Side-chain replacements in a nanobody against a STAS domain protein

The target is a STAS domain-containing protein from Paraconexibacter antarcticus, and the sequence used may be just one domain of it.

Target sequence: MRPGEFRTDLEKFDARTHVLRCFGELDITSMLMCRQAVMQVTAPCLVLDLRELSFLDSSGIAVLLIAQRRHRGGRLATCVSPGGRVARILALAGLEPALGVSPSIAGALAALSPADGTPHPADLDLPPA

Starting nanobody (VHH): EVQLVESGGGLVQAGGSLRLSCAASGSSFRILSSRWYRQAPGKQRELVASINILGRTDYVDSVKGRFTISRDNAENTLYLQMNSLKPEDTAVYYCWDFVFPDGFGEYWGQGTQVTVSS

Folding the sequences together gives this model.
Amino acid sequence: MRPGEFRTDLEKFDARTHVLRCFGELDITSMLMCRQAVMQVTAPCLVLDLRELSFLDSSGIAVLLIAQRRHRGGRLATCVSPGGRVARILALAGLEPALGVSPSIAGALAALSPADGTPHPADLDLPPA
Amino acid sequence: EVQLVESGGGLVQAGGSLRLSCAASGSSFRILSSRWYRQAPGKQRELVASINILGRTDYVDSVKGRFTISRDNAENTLYLQMNSLKPEDTAVYYCWDFVFPDGFGEYWGQGTQVTVSS
């Protein structure tokens, strides 16, 4: 695996929760892969693990908002490294409550609202870059 | 590059109202969140109100129920409607936008004076 190459890993943590780990750079070149990974989540609750993400731009934020719409109502948590660039971007954007930002996977899992069923259908309208 | 220009400040009697505007201009950009700050003489700049891309708003307790933040996304203009103004609201008001693309930037306006007379 080349350093910086974007990849994802989907873990089916339990029947109601999946953990999607993202590595590398989430940008215009990788957003479709990340979006496809989000769309493959069948659990009602999702943890996005972004601690190994090295870069995030507006294209990446659009994918995070798709995930938020699919897992609204406290069904999304997002793990980021404290003090990192991704954490700062989400804080300045005012998106920490909507994405359920947490510094650890354990905290993210604990913050999820209980849910059954499937994710909400996502809108395909991404904001323009 | 994005430029922010405030307008709508002025002198008003206590109990009166003002509406501040902050127009954002520049090449292709998108605003993720916006804020109004204010700074009274000799005081630190304080957050007054915020609005994010999802429309969530927050206010400092001292202005809740009196001030309303809003944004016209078609015009890229941020507003602060200020009602029931008090002398303690006297300050220079600054708008702040967090935008993309190109590495995300924080931008500040130059400020507009609001003076509330007793």

The site combines helical target residues, chiefly S58, I61, L65, R88, I89, L92, A93 and L95, with the loop residues L56, D57 and G94. Numbering runs sequentially along each chain and follows no antibody scheme. All structures and outcomes here come from computation, not from experiment.

In the starting model, the binder's CDR1 loop places L32 and S33 against target A93. In CDR2, N52 meets target G94, and L54 lies on target L65 and L95. CDR3 contributes W96, F98, F100, F104 and E106, which reach target residues 56 to 58, R88, I89, L92 and A93. Each candidate makes replacements in the binder and is compared with the parent sequence, meaning the best design so far.

1. For the candidate with L54I and D58N, the predicted verdict is a greatly impaired binder. In the parent, binder L54 rests on target L65 and L95, while binder D58 has no steady contact. Isoleucine branches closer to the backbone than leucine and may fit that hydrophobic patch poorly. No reliable complex emerges to confirm this, and the parent stays.

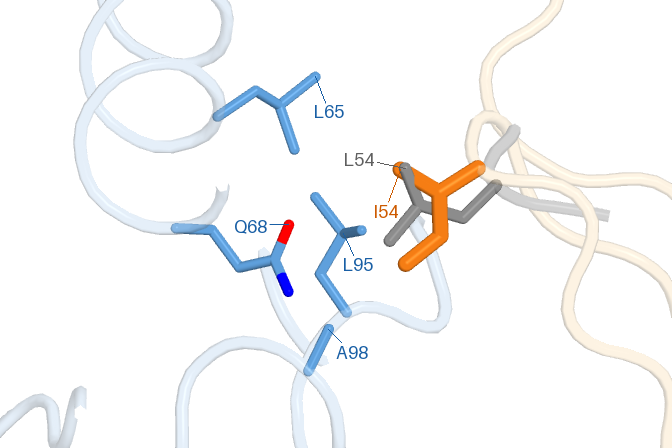
L54I is shown near target L65, Q68, L95 and A98, with the old side chain gray, the new one orange and target residues blue. In every panel, a dashed line is a polar contact in that particular model; the text goes by what most predictions agree on, which may be fewer bonds.

2. R30L and L32E are evaluated together, and the result is predicted to bind far more loosely than the parent sequence. Binder R30 only grazes P127 and P128 in the target's tail, whereas binder L32 sits on target A93. A glutamate there would bring charge against a nonpolar surface, a plausible cost, although the candidate has no dependable pose to inspect.

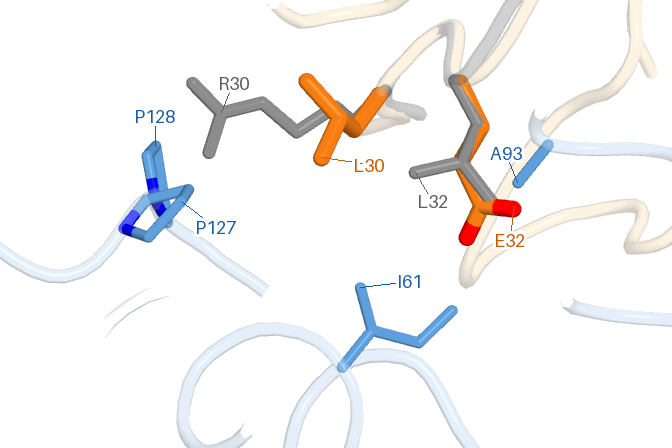
L32E and R30L are overlaid on the parent's pose near target I61, A93, P127 and P128.

3. With S33L and F104Y, predicted affinity is much lower, and the binder's placement is uncertain. The parent's S33 hydrogen-bonds to the backbone of target L92 and touches A93, while its F104 covers target L56, D57 and I89. Leucine cannot make a side-chain hydrogen bond and needs more room than serine, but the added hydroxyl at binder position 104 could also contribute.

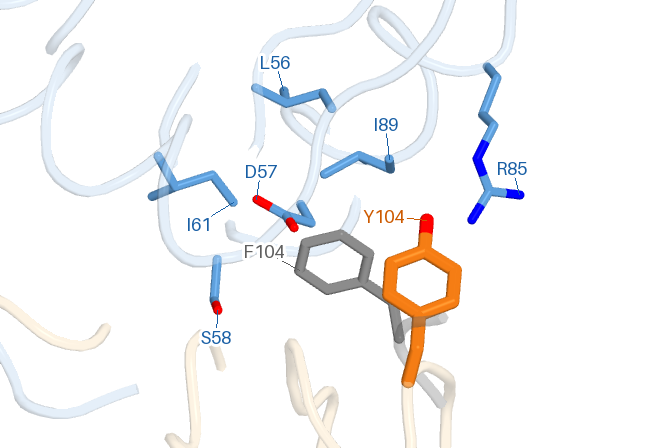
F104Y is overlaid on the parent's pose near target L56, D57 and I89.

4. The predicted verdict on I53S with F104Y is a severely impaired binder. Binder I53 makes only glancing contact with target L95, so the parent's contacts do little to explain so large a loss. Serine might weaken the packing that supports CDR2, or tyrosine might disturb CDR3. Without a credible complex, the question stays open.

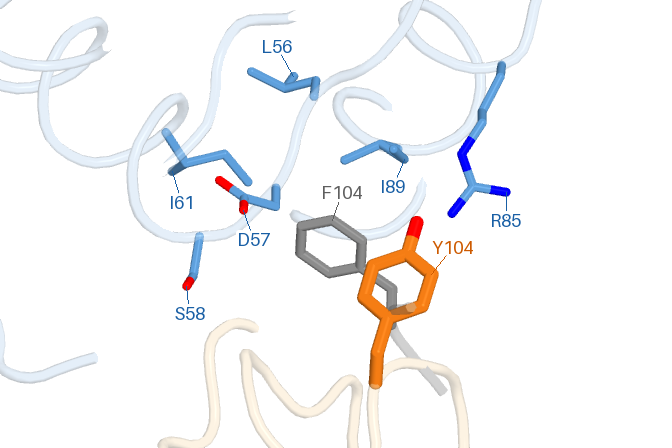
F104Y is laid onto the parent's pose beside target L56, D57, S58 and I89.

5. When L32Y is evaluated with F104Y, the candidate is expected to bind about as tightly as the parent sequence, which is retained. Binder Y32 keeps target A93 and also reaches I61. Binder Y104 leaves target L56, D57 and I89 for R88 and L92, while binder F100 picks up I89. Since F104Y can be accommodated, suspicion in candidates 3 and 4 shifts toward S33L and I53S, though Y32 could be compensating here.

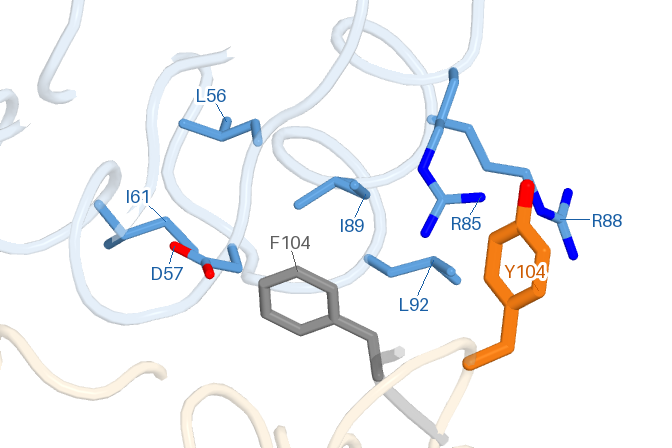
F104Y is shown with target L56, D57, R88, I89 and L92.

6. R35S with R56K gives a much lower predicted affinity and no trustworthy pose. In the parent, binder R35 just brushes target A91 and L92, and binder R56 brushes target P97. Such light contacts do not account for the result. Lysine preserves the charge, so shrinking R35 is the more drastic change, but neither is tested alone.

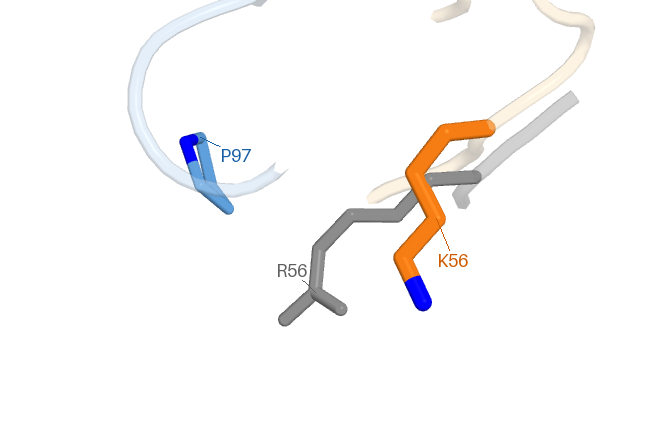
R56K is shown near target P97.

7. For R30W with F98N, the predicted verdict is an impaired binder, and it docks differently. Binder F98 lies across target I89, L92 and A93 in the parent, whereas N98 merely skims P127. Binder W30 moves from the target's tail onto L65, L95 and A98. The likely reading is that a polar amide cannot hold the hydrophobic center of the site, and the tryptophan's new contacts do not make up for it.

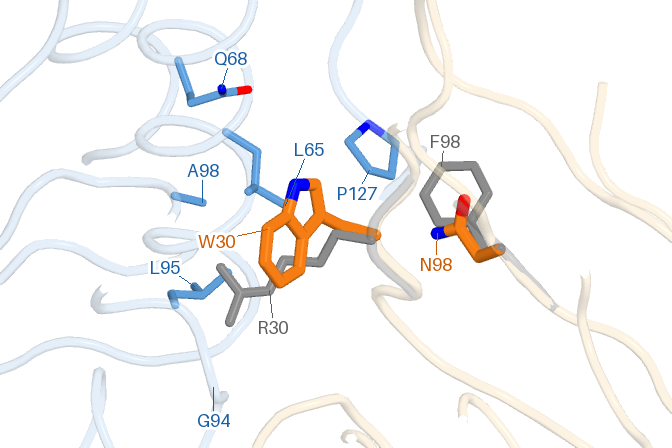
R30W and F98N are shown near target L65, L95, A98 and P127, with the parent laid onto the new pose.

8. Evaluating S33G with F104L yields a binder predicted to be far looser than the parent sequence, with no well-defined pose. Glycine removes the serine hydroxyl next to the backbone of target L92, and leucine replaces the ring over target L56, D57 and I89. Candidates with either a larger or a smaller residue at binder position 33 fare badly, suggesting that serine's hydrogen bond may matter as well as its size.

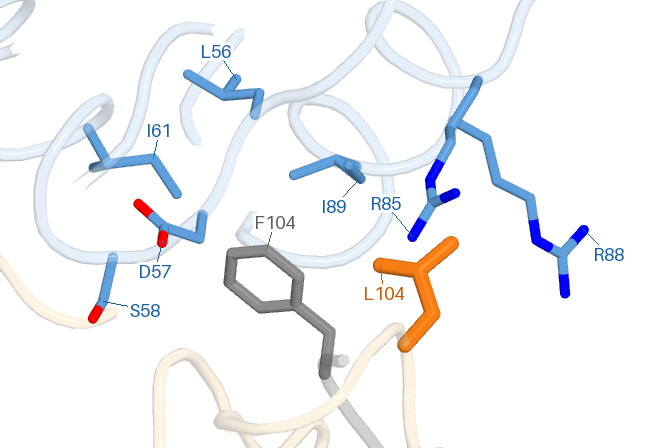
F104L is shown near target L56, D57, I61 and I89.

9. With L32A and E106P, predicted affinity is far lower, and no convincing complex forms. The parent's E106 makes a salt bridge with target R88 and leans on L92. Proline removes the charge and restricts the backbone, either of which could unsettle CDR3. Alanine also offers target A93 less surface than leucine does, so the cause may be shared.

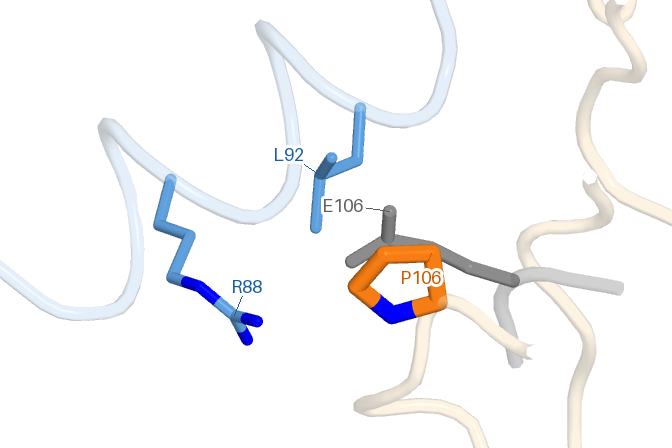
E106P is shown near target R88 and L92.

10. For L32I with F104I, the predicted verdict is an equivalent binder, and the parent stays. Binder I32 still rests on target A93. Binder I104 gives up the phenylalanine's contacts and only grazes target R85 and L92, while binder I53 settles onto target L95. An aromatic ring at position 104 therefore seems dispensable, at least in this combination.

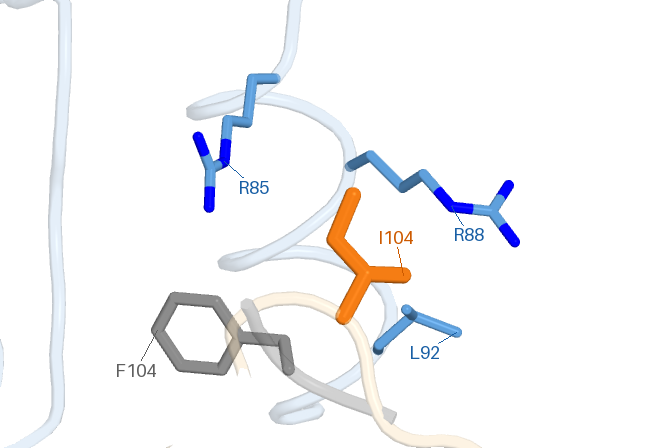
F104I is shown near target R85, R88 and L92, with the parent laid onto the new pose.

11. L32V and N52L are evaluated next, and predicted binding is far looser than the parent's, with the pose unresolved. Binder N52 normally sits against target G94 and hydrogen-bonds to its backbone. Leucine is similar in size but lacks the amide, so it could leave that backbone without a partner. Valine's shorter reach toward target A93 may add to the loss.

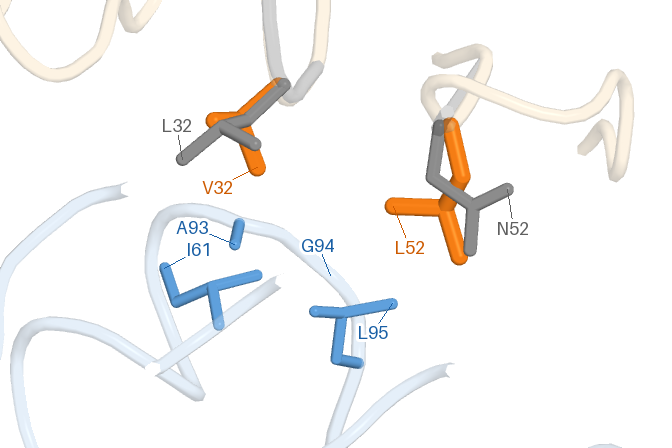
N52L and L32V are overlaid on the parent's pose near target I61, A93, G94 and L95.

12. S33Q with F104L has a much lower predicted affinity and no reliable placement. Glutamine can form hydrogen bonds, but it is probably too long for serine's spot beside target L92 and A93. Leucine again replaces the ring on target L56, D57 and I89. Candidates 3, 8 and 12 together suggest a need for S33, though each also changes F104.

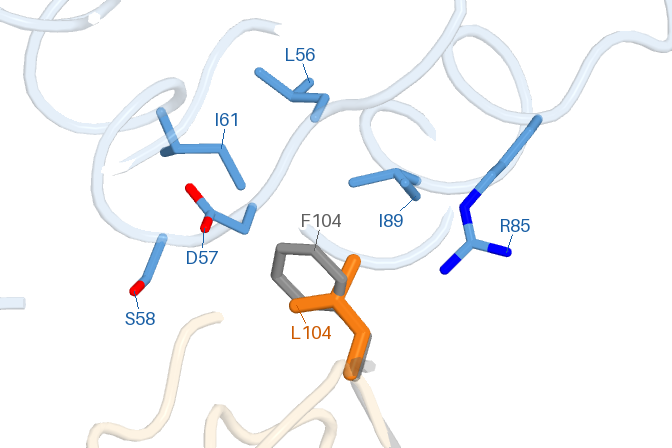
F104L is shown beside target L56, D57, S58 and I89.

13. For L32G with F100M, the predicted verdict is an impaired binder. Binder G32 loses target A93, and binder E106 slips off target L92. Binder M100 keeps the phenylalanine's contact with target S58 and adds I61. Binder R35 and I53 gain hydrogen bonds to the backbone of target A91 and A93, respectively, and I53 meets target L95. These gains apparently fail to offset the lost hydrophobic packing, a reminder that extra contacts need not mean a better design.

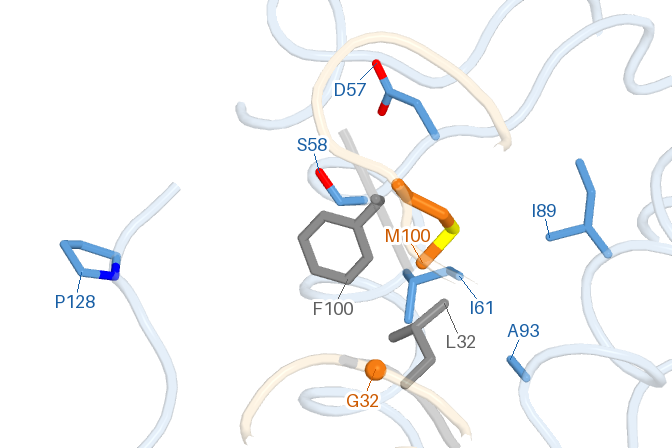
F100M and L32G are shown near target S58, I61 and A93.

14. R30I is evaluated with R56V, and this candidate is predicted to bind more tightly than the parent sequence. Binder I30 lightly touches target S58 and P128, where arginine grazed P127 and P128. Binder V56 loses arginine's faint contact with target P97. The contacts do not explain the gain, although removing flexible, positively charged side chains from the rim could help. Both replacements enter the new parent sequence.

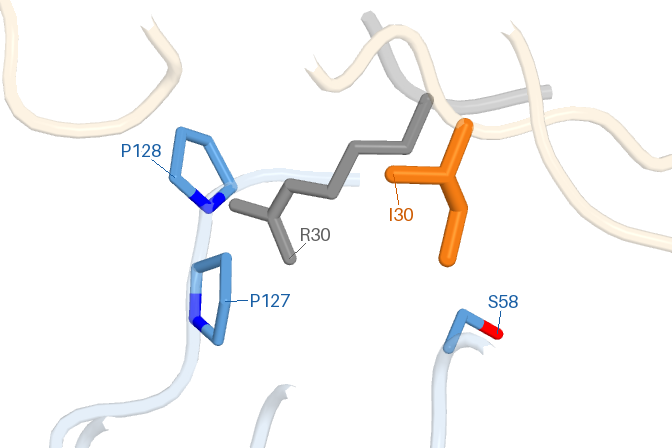
R30I is shown near target S58, P127 and P128.

15. With W96L and F100S, predicted affinity is lower than that of the new parent. Binder W96 rests on target L92, but leucine makes no lasting contact. Binder F100 now covers target D57 and S58, whereas serine scarcely reaches S58. Binder I30 gains target A129, and binder R35 hydrogen-bonds to the backbone of target L92, yet this seems too little to replace the aromatic surfaces. Neither replacement is kept.

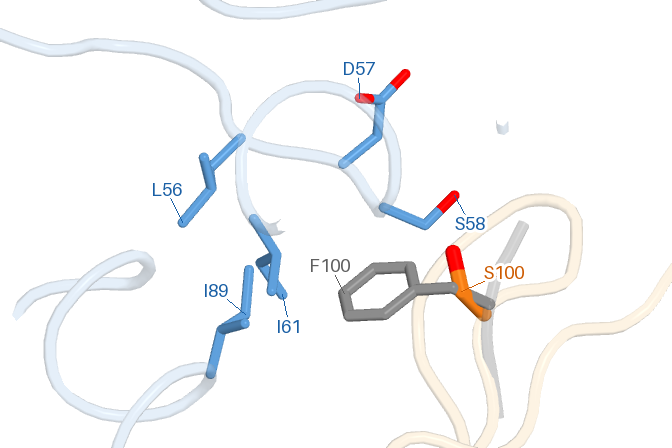
F100S is shown near target D57, S58, I61 and I89.

16. For D58N with P101S, the predicted verdict is a greatly improved binder. Neither binder position holds a steady target contact before or after, so direct contacts offer no explanation. Serine might let CDR3 relax between F100 and F104, and asparagine removes a negative charge, but their effects cannot be separated. D58N also appears in candidate 1, which makes L54I the likelier problem there. Both replacements are carried forward.

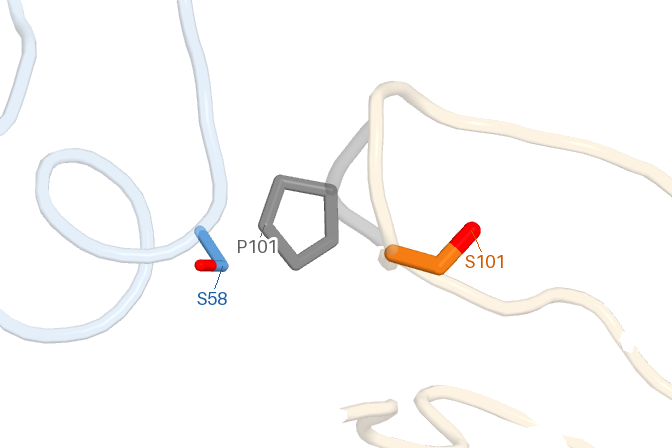
P101S is shown near target S58.

17. Evaluating L32F with F98V gives a binder predicted to be far looser than the parent sequence, with no dependable pose. Valine is hydrophobic but probably too short to span target I89, L92 and A93 as binder F98 does. Phenylalanine could crowd target A93, but tyrosine is accommodated at binder position 32 in candidate 5. Together with candidate 7, this points toward the loss of F98.

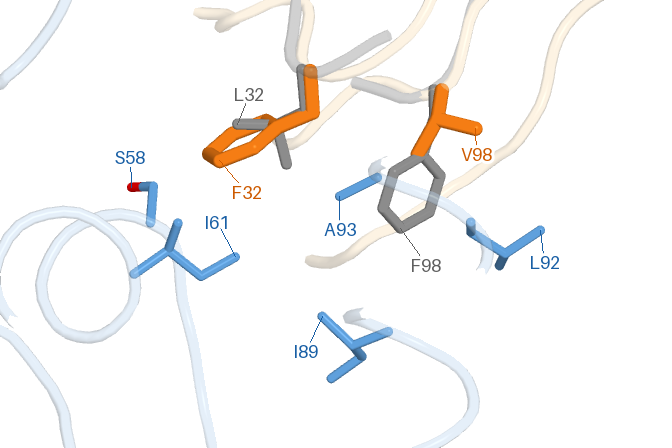
L32F and F98V are shown near target I61, I89, L92 and A93.

18. With I53K and F104Y, predicted affinity is lower, and the parent stays. Binder I53 skims target L65 and L95, whereas K53 lies against A129 in the target's tail and hydrogen-bonds to the backbone of P128 and A129. Binder Y104 keeps target I89 and trades D57 and I61 for packing and a backbone hydrogen bond at L56. Binder L32 shifts from target A93 to I61. The new polar contacts may be a poor exchange for the original nonpolar fit.

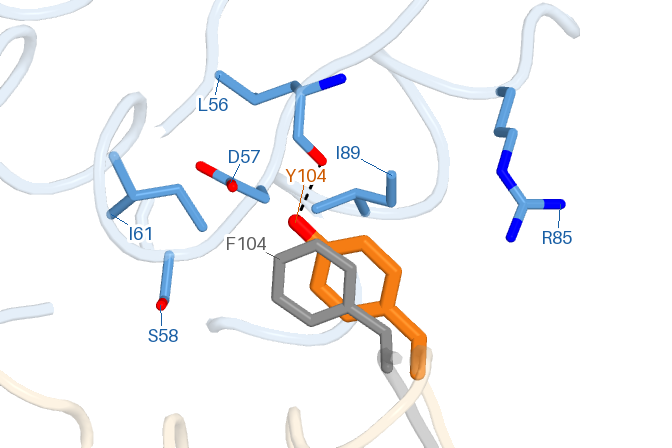
F104Y is shown with target L56, D57, I61 and I89.

The best design overall is candidate 16, which carries R30I, R56V, D58N and P101S. It is predicted to bind far better than the starting nanobody, and its interface is modelled with confidence.

Final sequence: EVQLVESGGGLVQAGGSLRLSCAASGSSFIILSSRWYRQAPGKQRELVASINILGVTNYVDSVKGRFTISRDNAENTLYLQMNSLKPEDTAVYYCWDFVFSDGFGEYWGQGTQVTVSS

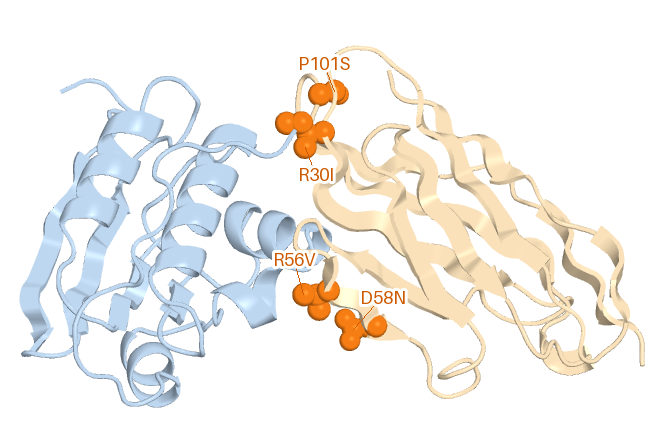
The final complex has the target in pale blue, the binder in pale orange and side chains that differ from the start as orange spheres.

Because the replacements come in pairs, the lessons for single positions remain inferences. The predictions favor a binder that covers target I89, L92 and A93 with aromatic side chains at positions 96 and 98, with another at position 100 beside target D57 and S58. They favor leucine at binder position 54 on target L65 and L95, and a sizeable uncharged residue at position 32 against target A93. Position 104 appears more adaptable, although no candidate that changes its phenylalanine comes out ahead.

Around this hydrophobic center, the predictions favor keeping binder S33 and N52 for hydrogen bonds to the backbone of target L92 and G94, and binder E106 for the salt bridge to target R88. They disfavor shrinking the central aromatics, putting charge at position 32, making I53 polar and, more tentatively, removing R35. The predicted gains come from binder positions 30, 56, 58 and 101, which touch the target lightly or not at all, so the favored approach is to preserve the central contacts and vary their surroundings.